User: The target is a bacterial NERD domain-containing protein, or possibly one domain of it.

Target sequence: MESISGENGNLRGYIFELFVSSQICNFYGYGNVRINKEYKINGKHAEADVVLETNDDIYIVECKNVKTLPSMEVSLWMKTRVPIINSYYKSNNPDNKNIHHRLWVTGNIYPKDINRLDKFKCNNKKIDVDYLFGQSLDDFFYQKKQVFNLYRKVISPDYKKGQIPDFDL

Starting minibinder: MKIKIIFEKISDNEYELTINSKGFKFIFSAKRKNGKIEYYVKLKDPKGKTYSSKIKDFDEFLEFIEAILFILEEMEK

Predicted structure:
């Protein structure tokens, strides 16, 4: 596969968001799925890639299809998007649904950023945040082989080819 | 509402497969250039933004088409 900077990354990133939106109910239950949901509260704005609202739960998923997540993207999610979205639901959650923030990365997260994410979770125990990346995200989708096979098709094959068999898993 | 698929011969050297669903428009192109076939995919999203990519070979071209159709079918549920 030829690497096409910018546009190829944007297209495969968008396809990853569509893939997640199409499959997220298989893992968290039936509900209403929205893509690129905008949140506005107190003059602040945030956008979530995929949002699933079930009867009791709202899952807000940030989807990153990259080889290695830049530290700035971890900061944006952790320090900006999660707080804004969480604040929105403090005022806009009449059914008192449980709010779950998830960061799903196809590639790697730097060890120092894993430490930052774990510290953020520990320091904010009333906010349910979690993350999956690389092998742990692969394992999550592999629970359903058809889902995993499609996941492989929406990720750039070049950076994954030597780590996981191409098919027949 | 359903997935709409249109297959067109654009010229002797170019074929297009268009897949429309839920405001997403995917255009898969096969173009013959200099004795070689090049494969492309374009996406126009519901907001009108466009994205494109060149696909390496026919096997990956078919895999993308299959994956997109499955994703769009699942989104219809």
């Amino acid at each position: 596969m030829e690497s096409i900077s910018g546009e190829n990354g944007n297209l495969r990133g968008y396809i990853f968001e569509l893939f997640v939106s199409s499959q997220i109910c298989n893992f968290y239950g039936y509900g209403n799925v929205r893509i690129n949901k905008e949140y506005k509260i107190n003059g602040k704005h945030a956008e979530a890639d995929v949002v699933l609202e079930t009867n009791d739960d709202i899952y807000i998923v940030e989807c990153k299809n990259v080889k290695t997540l830049p530290s700035m993207e971890v900061s944006l999610w952790m320090k900006t998007r999660v707080p804004i979205i969480n604040s929105y639901y403090k005022s806009n959650n009449p059914d008192n649904k449980n709010i779950h923030h998830r960061l799903w990365v196809t590639g790697n997260i730097y060890p120092k950023d894993i430490n930052r994410l774990d510290k953020f979770k520990c320091n904010n125990k009333k906010i349910d945040v979690d993350y999956l990346f690389g092998q742990s995200l692969d394992d999550f989708f592999y629970q359903k082989k058809q889902v995993f096979n499609l996941y492989r098709k929406v990720i750039s094959p070049d950076y994954k080819k030597g780590q996981i068999p191409d098919f027949d898993l | 509402m359903k997935i709409k698929i249109i297959f067109e011969k654009i010229s002797d050297n170019e074929y297009e497969l268009t897949i429309n669903s839920k405001g997403f428009k995917f255009i898969f192109s096969a173009k013959r250039k200099n004795g070689k076939i090049e494969y492309y995919v374009k996406l126009k999203d519901p907001k009108g933004k466009t994205y494109s990519s060149k696909i390496k070979d026919f096997d990956e071209f078919l895999e993308f088409i299959e994956a997109i159709l499955f994703i769009l079918e699942e989104m219809e549920k």

Every structure and binding outcome here is computed rather than measured.

What happens with F24K and E63Q together?

Expert: The binder's Phe24 packs against target Tyr14 and Leu18, while its Glu63 grazes target Lys153. Predicted affinity falls sharply. Lys24 keeps only Leu18, Gln63 brushes target Phe167, and binder Asp45 loses its hydrogen bond to Tyr14. The two substitutions' effects cannot be separated, and the start remains the working design.

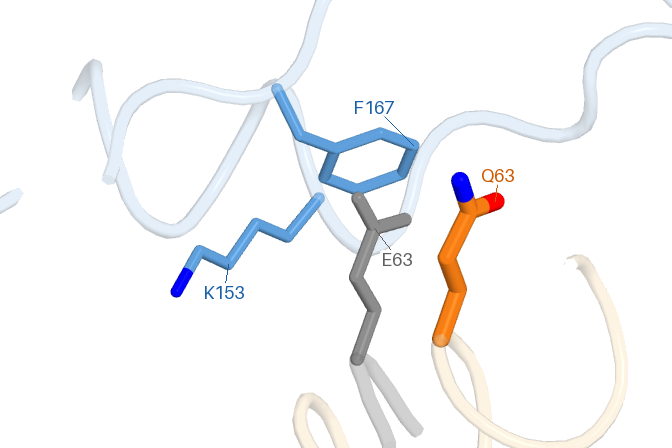
E63Q near Lys153 and Phe167, with the old side chain gray, the new one orange and target residues blue. Throughout, dashed lines are the polar contacts of just the one model drawn; the text follows the consensus of the predictions, so the two can differ.

User: What about I71L?

Expert: Ile71, in the binder's helix, rests on target Leu18 and Phe19. The substitution brings a large predicted loss. Leucine reaches the same residues, but the pose shifts and binder Glu74 and Met75 leave target Ser22. This spot probably depends on isoleucine's shape as well as its hydrophobicity.

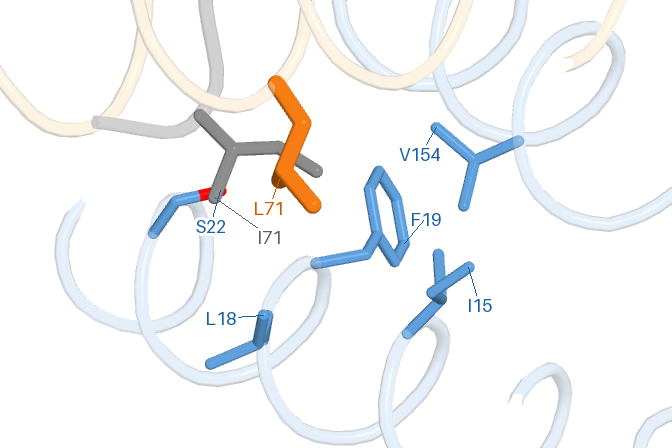
I71L with target Ile15, Leu18, Phe19 and Ser22.

User: And F24I?

Expert: This replaces the strand phenylalanine lying against target Tyr14 and Leu18. Predicted affinity is about the same, so the working design stands. Ile24 touches only Leu18, and binder Asp45 again loses its hydrogen bond. Neither the ring nor that bond appears essential.

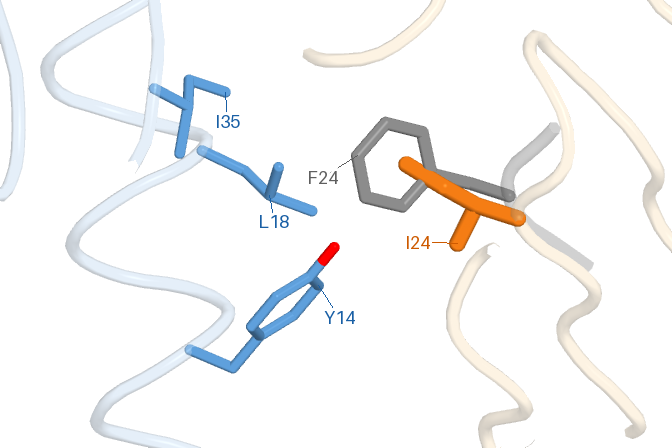
F24I with target Tyr14, Leu18 and Ile35.

User: How does F64D with I71L fare?

Expert: In the binder's helix, Phe64 covers target Arg12 and Ile15, and Ile71 meets Leu18 and Phe19. The pair is computed to be strongly unfavorable, and no reliable binding arrangement emerges. A charge beside Ile15 could be costly, but I71L alone already gives a large predicted loss.

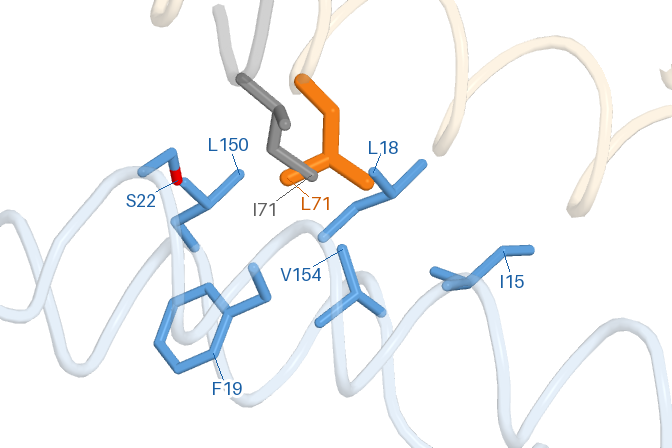
I71L among target Ile15, Leu18, Phe19 and Leu150.

User: What do Y51D and F70Y do?

Expert: Binder Tyr51, on a strand, lies against target Asn10, Leu11 and Tyr14, while binder Phe70 contacts Gln146 and Leu150. This variant is predicted to weaken binding greatly, and its placement is too uncertain to describe. Trading a broad ring for a small charged group at 51 is a plausible cause, though neither substitution is isolated.

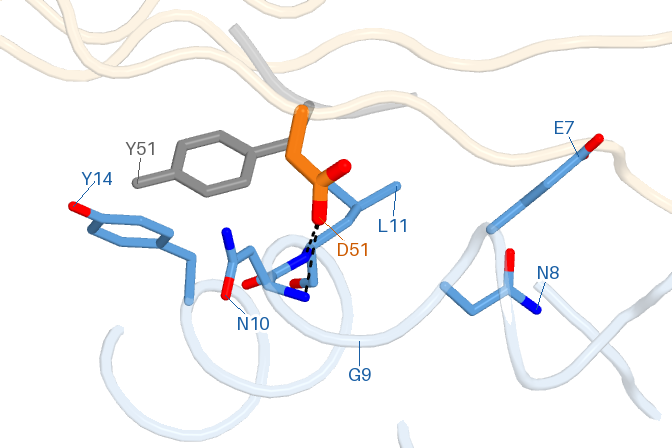
Y51D with target Asn10, Leu11 and Tyr14.

User: And S52T?

Expert: Binder Ser52 hydrogen-bonds to target Glu7. The computed outcome is essentially unchanged, and serine stays. Thr52 lacks that bond and only skims target Leu11, suggesting the bond contributes little.

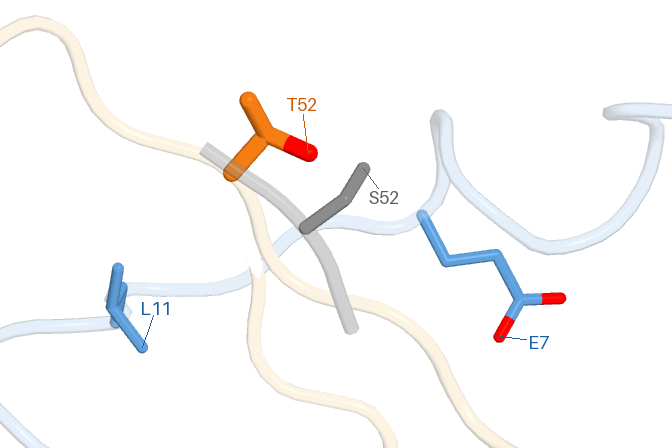
S52T with target Glu7 and Leu11.

User: What about F70W?

Expert: Binder Phe70 sits against target Gln146 and Leu150. Predicted affinity holds level. Tryptophan touches the same residues, so the bigger ring seems to fit without adding anything, and it is not kept.

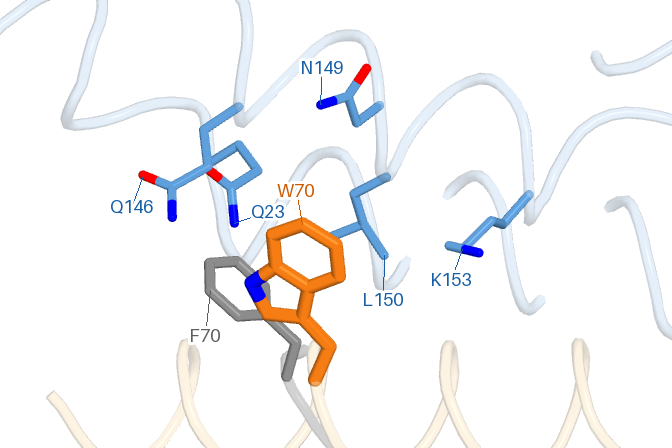
F70W with target Gln146, Leu150 and Lys153.

User: Does K56Y matter?

Expert: Lys56, in a binder loop, makes only glancing contact with target Met1. There is no appreciable predicted change, so lysine remains. Tyr56 finds no lasting partner, probably because it lies outside the main interface.

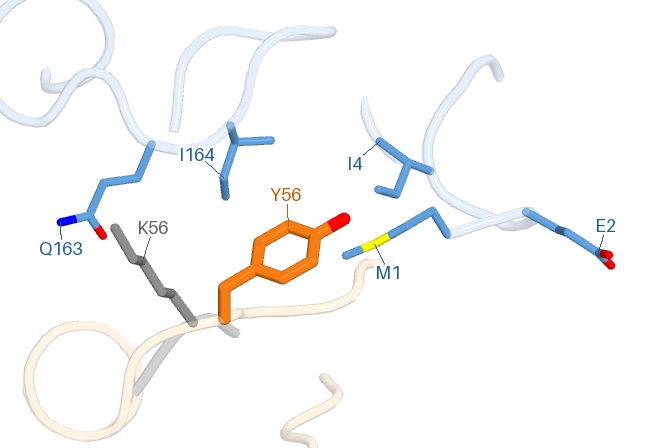
K56Y with target Met1, Glu2 and Ile4.

User: What happens with F24R?

Expert: The binder still has Phe24 against target Tyr14 and Leu18. Predicted affinity rises, and this variant becomes the working design. Arg24 keeps the Leu18 contact and hydrogen-bonds to Tyr14, which loses its bond to binder Asp45. Arginine may suit this spot by pairing a nonpolar stem with a tip that offers several hydrogen-bond donors. Lysine is also long and positive, but its variant included E63Q, which clouds the comparison.

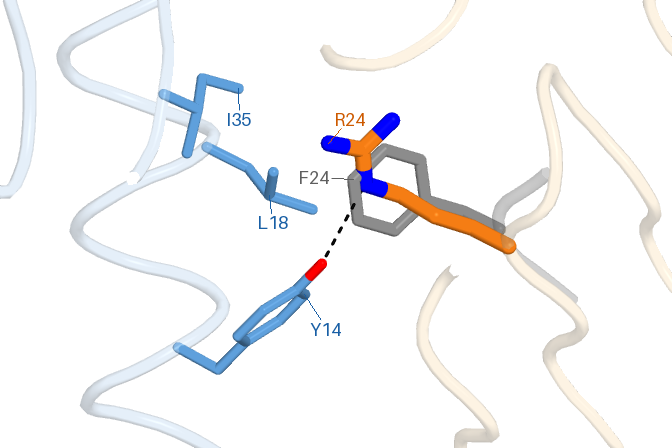
F24R with target Tyr14, Leu18 and Ile35.

User: And F70S?

Expert: In the new working design, binder Phe70 touches just target Leu150. The substitution is computed to be neutral and is not carried forward. Serine still reaches Leu150, and binder Glu74 regains contact with target Ser22. With both tryptophan and serine tolerated, size seems unimportant here.

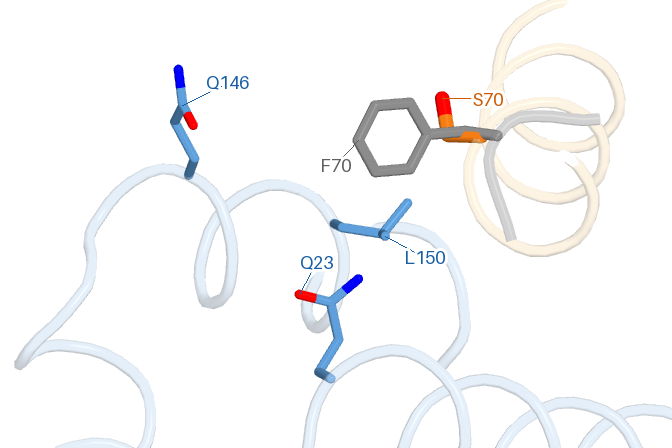
F70S with target Gln23, Gln146 and Leu150.

User: How about E63D with M75L?

Expert: Along the binder's helix, Glu63 lightly touches target Lys153, and Met75 rests on Leu18 and Ser22. The pair is predicted to stabilize the complex, and both join the working design. Asp63 packs against Lys153 while keeping a complementary charge, and Leu75 adds target Ser21 to methionine's contacts. A snugger fit at either position could explain the predicted gain.

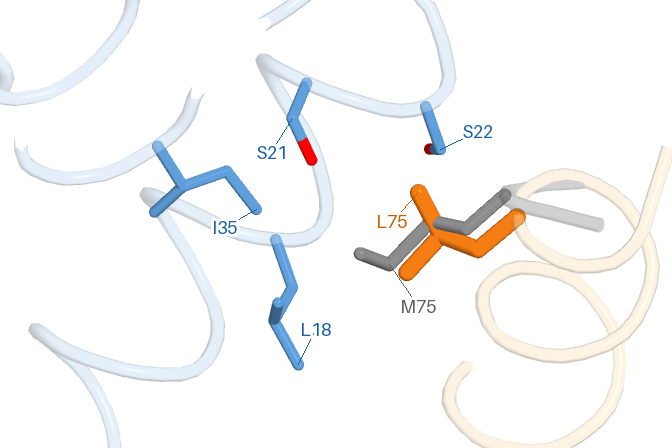
M75L with target Leu18, Ser21 and Ser22.

User: What do S53Y and F64M do together?

Expert: Binder Ser53 hydrogen-bonds to target Asn8 and packs against it and Leu11. Binder Phe64 now contacts target Ile15 and Val154. The result is a large predicted loss, so neither is adopted. Tyr53 keeps the packing and reaches target Arg12, hydrogen-bonding there instead of to Asn8, while Met64 only grazes Arg12 and Ile15. The bulky tyrosine may crowd this corner, but the pair cannot establish that.

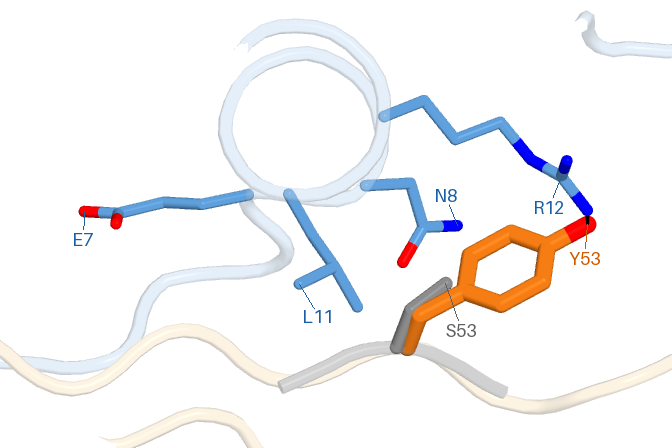
S53Y with target Asn8, Leu11 and Arg12.

User: What about L43A?

Expert: Leu43, on a binder strand, contacts target Leu11 and Tyr14. The substitution is predicted to strengthen binding and is kept. Ala43 touches only Tyr14, while binder Phe26 moves from target Ile15 onto Tyr14 and Leu18. The smaller side chain may make room for that repacking. Binder Arg24 loses its hydrogen bond to Tyr14, so that bond is apparently dispensable too.

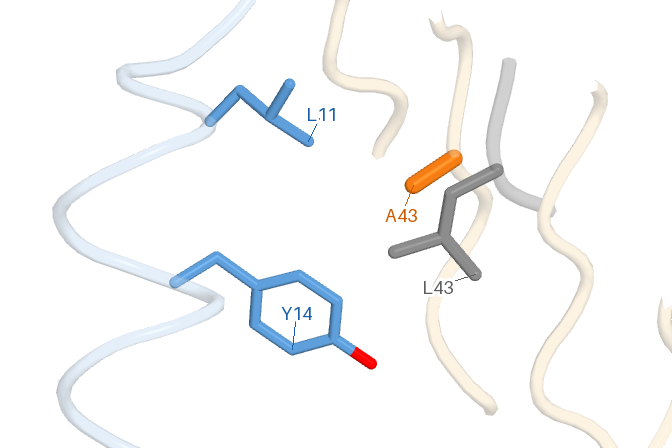
L43A with target Leu11 and Tyr14.

User: And F64M by itself?

Expert: Binder Phe64 currently lies against target Arg12 and Ile15. This gives a predicted gain, and methionine enters the working design. Met64 packs on Ile15 alone, where a flexible hydrophobic chain may fit better than a rigid ring. That points toward S53Y as the source of the earlier predicted loss, although L43A has since changed the surroundings.

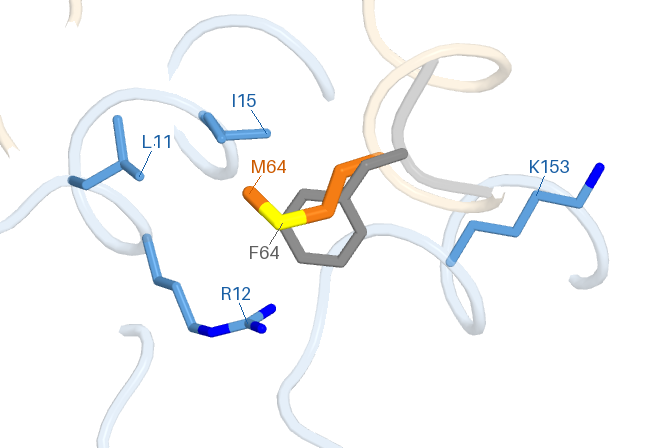
F64M with target Leu11, Arg12 and Ile15.

User: What does S52N do?

Expert: Binder Ser52 now only brushes target Asn8 and Leu11. Predicted affinity hardly moves, and serine stays. Asn52 just skims Asn8, consistent with a peripheral position.

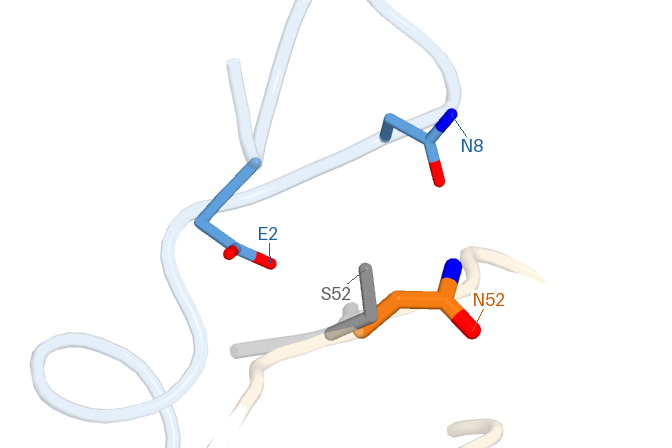
S52N with target Glu2 and Asn8.

User: Which design comes out best overall?

Expert: The working design with F24R, L43A, E63D, F64M and M75L. Its predicted affinity is far above the start's, and its interface is modelled with confidence.

Final sequence: MKIKIIFEKISDNEYELTINSKGRKFIFSAKRKNGKIEYYVKAKDPKGKTYSSKIKDFDEFLDMIEAILFILEELEK

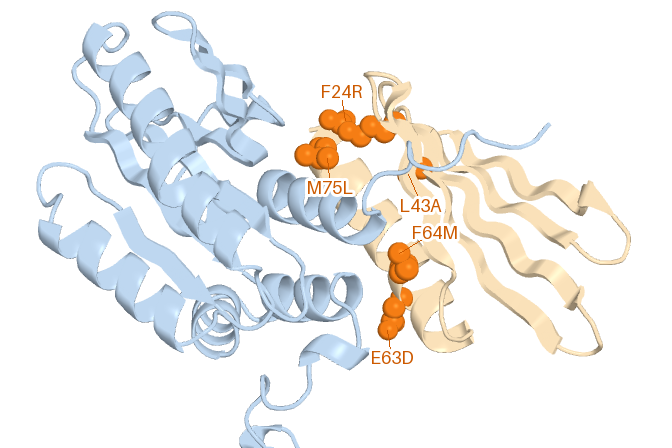
The whole final complex, with the target pale blue, the binder pale orange and side chains that differ from the start as orange spheres.

User: What does this target want from a binder?

Expert: The predictions favor well-fitted hydrophobic coverage of the target helix bearing Leu11, Tyr14, Ile15, Leu18 and Phe19. The binder's strands supply aromatic Phe26 and Tyr51, compact Val41, small Ala43 and the long Arg24. Its helix supplies flexible Met64 and branched Ile68 against Ile15, Ile71 against Leu18 and Phe19, and Leu75 near Ser21 and Ser22.

Acidic side chains complement the flanking positive charges. Binder Glu60 and Glu66 form modelled salt bridges with target Arg12 and Lys153 respectively, and binder Asp63 also meets Lys153. Of all these binder positions, only 24, 43, 64 and 71 are varied alone, so the other preferences are less certain. Binder positions 52, 56 and 70 tolerate the single substitutions tried.

The predictions argue most clearly against leucine at binder position 71. On evidence from paired substitutions only, they also discourage aspartate at 51 or 64, a bulky residue at 53, and Lys24 combined with Gln63.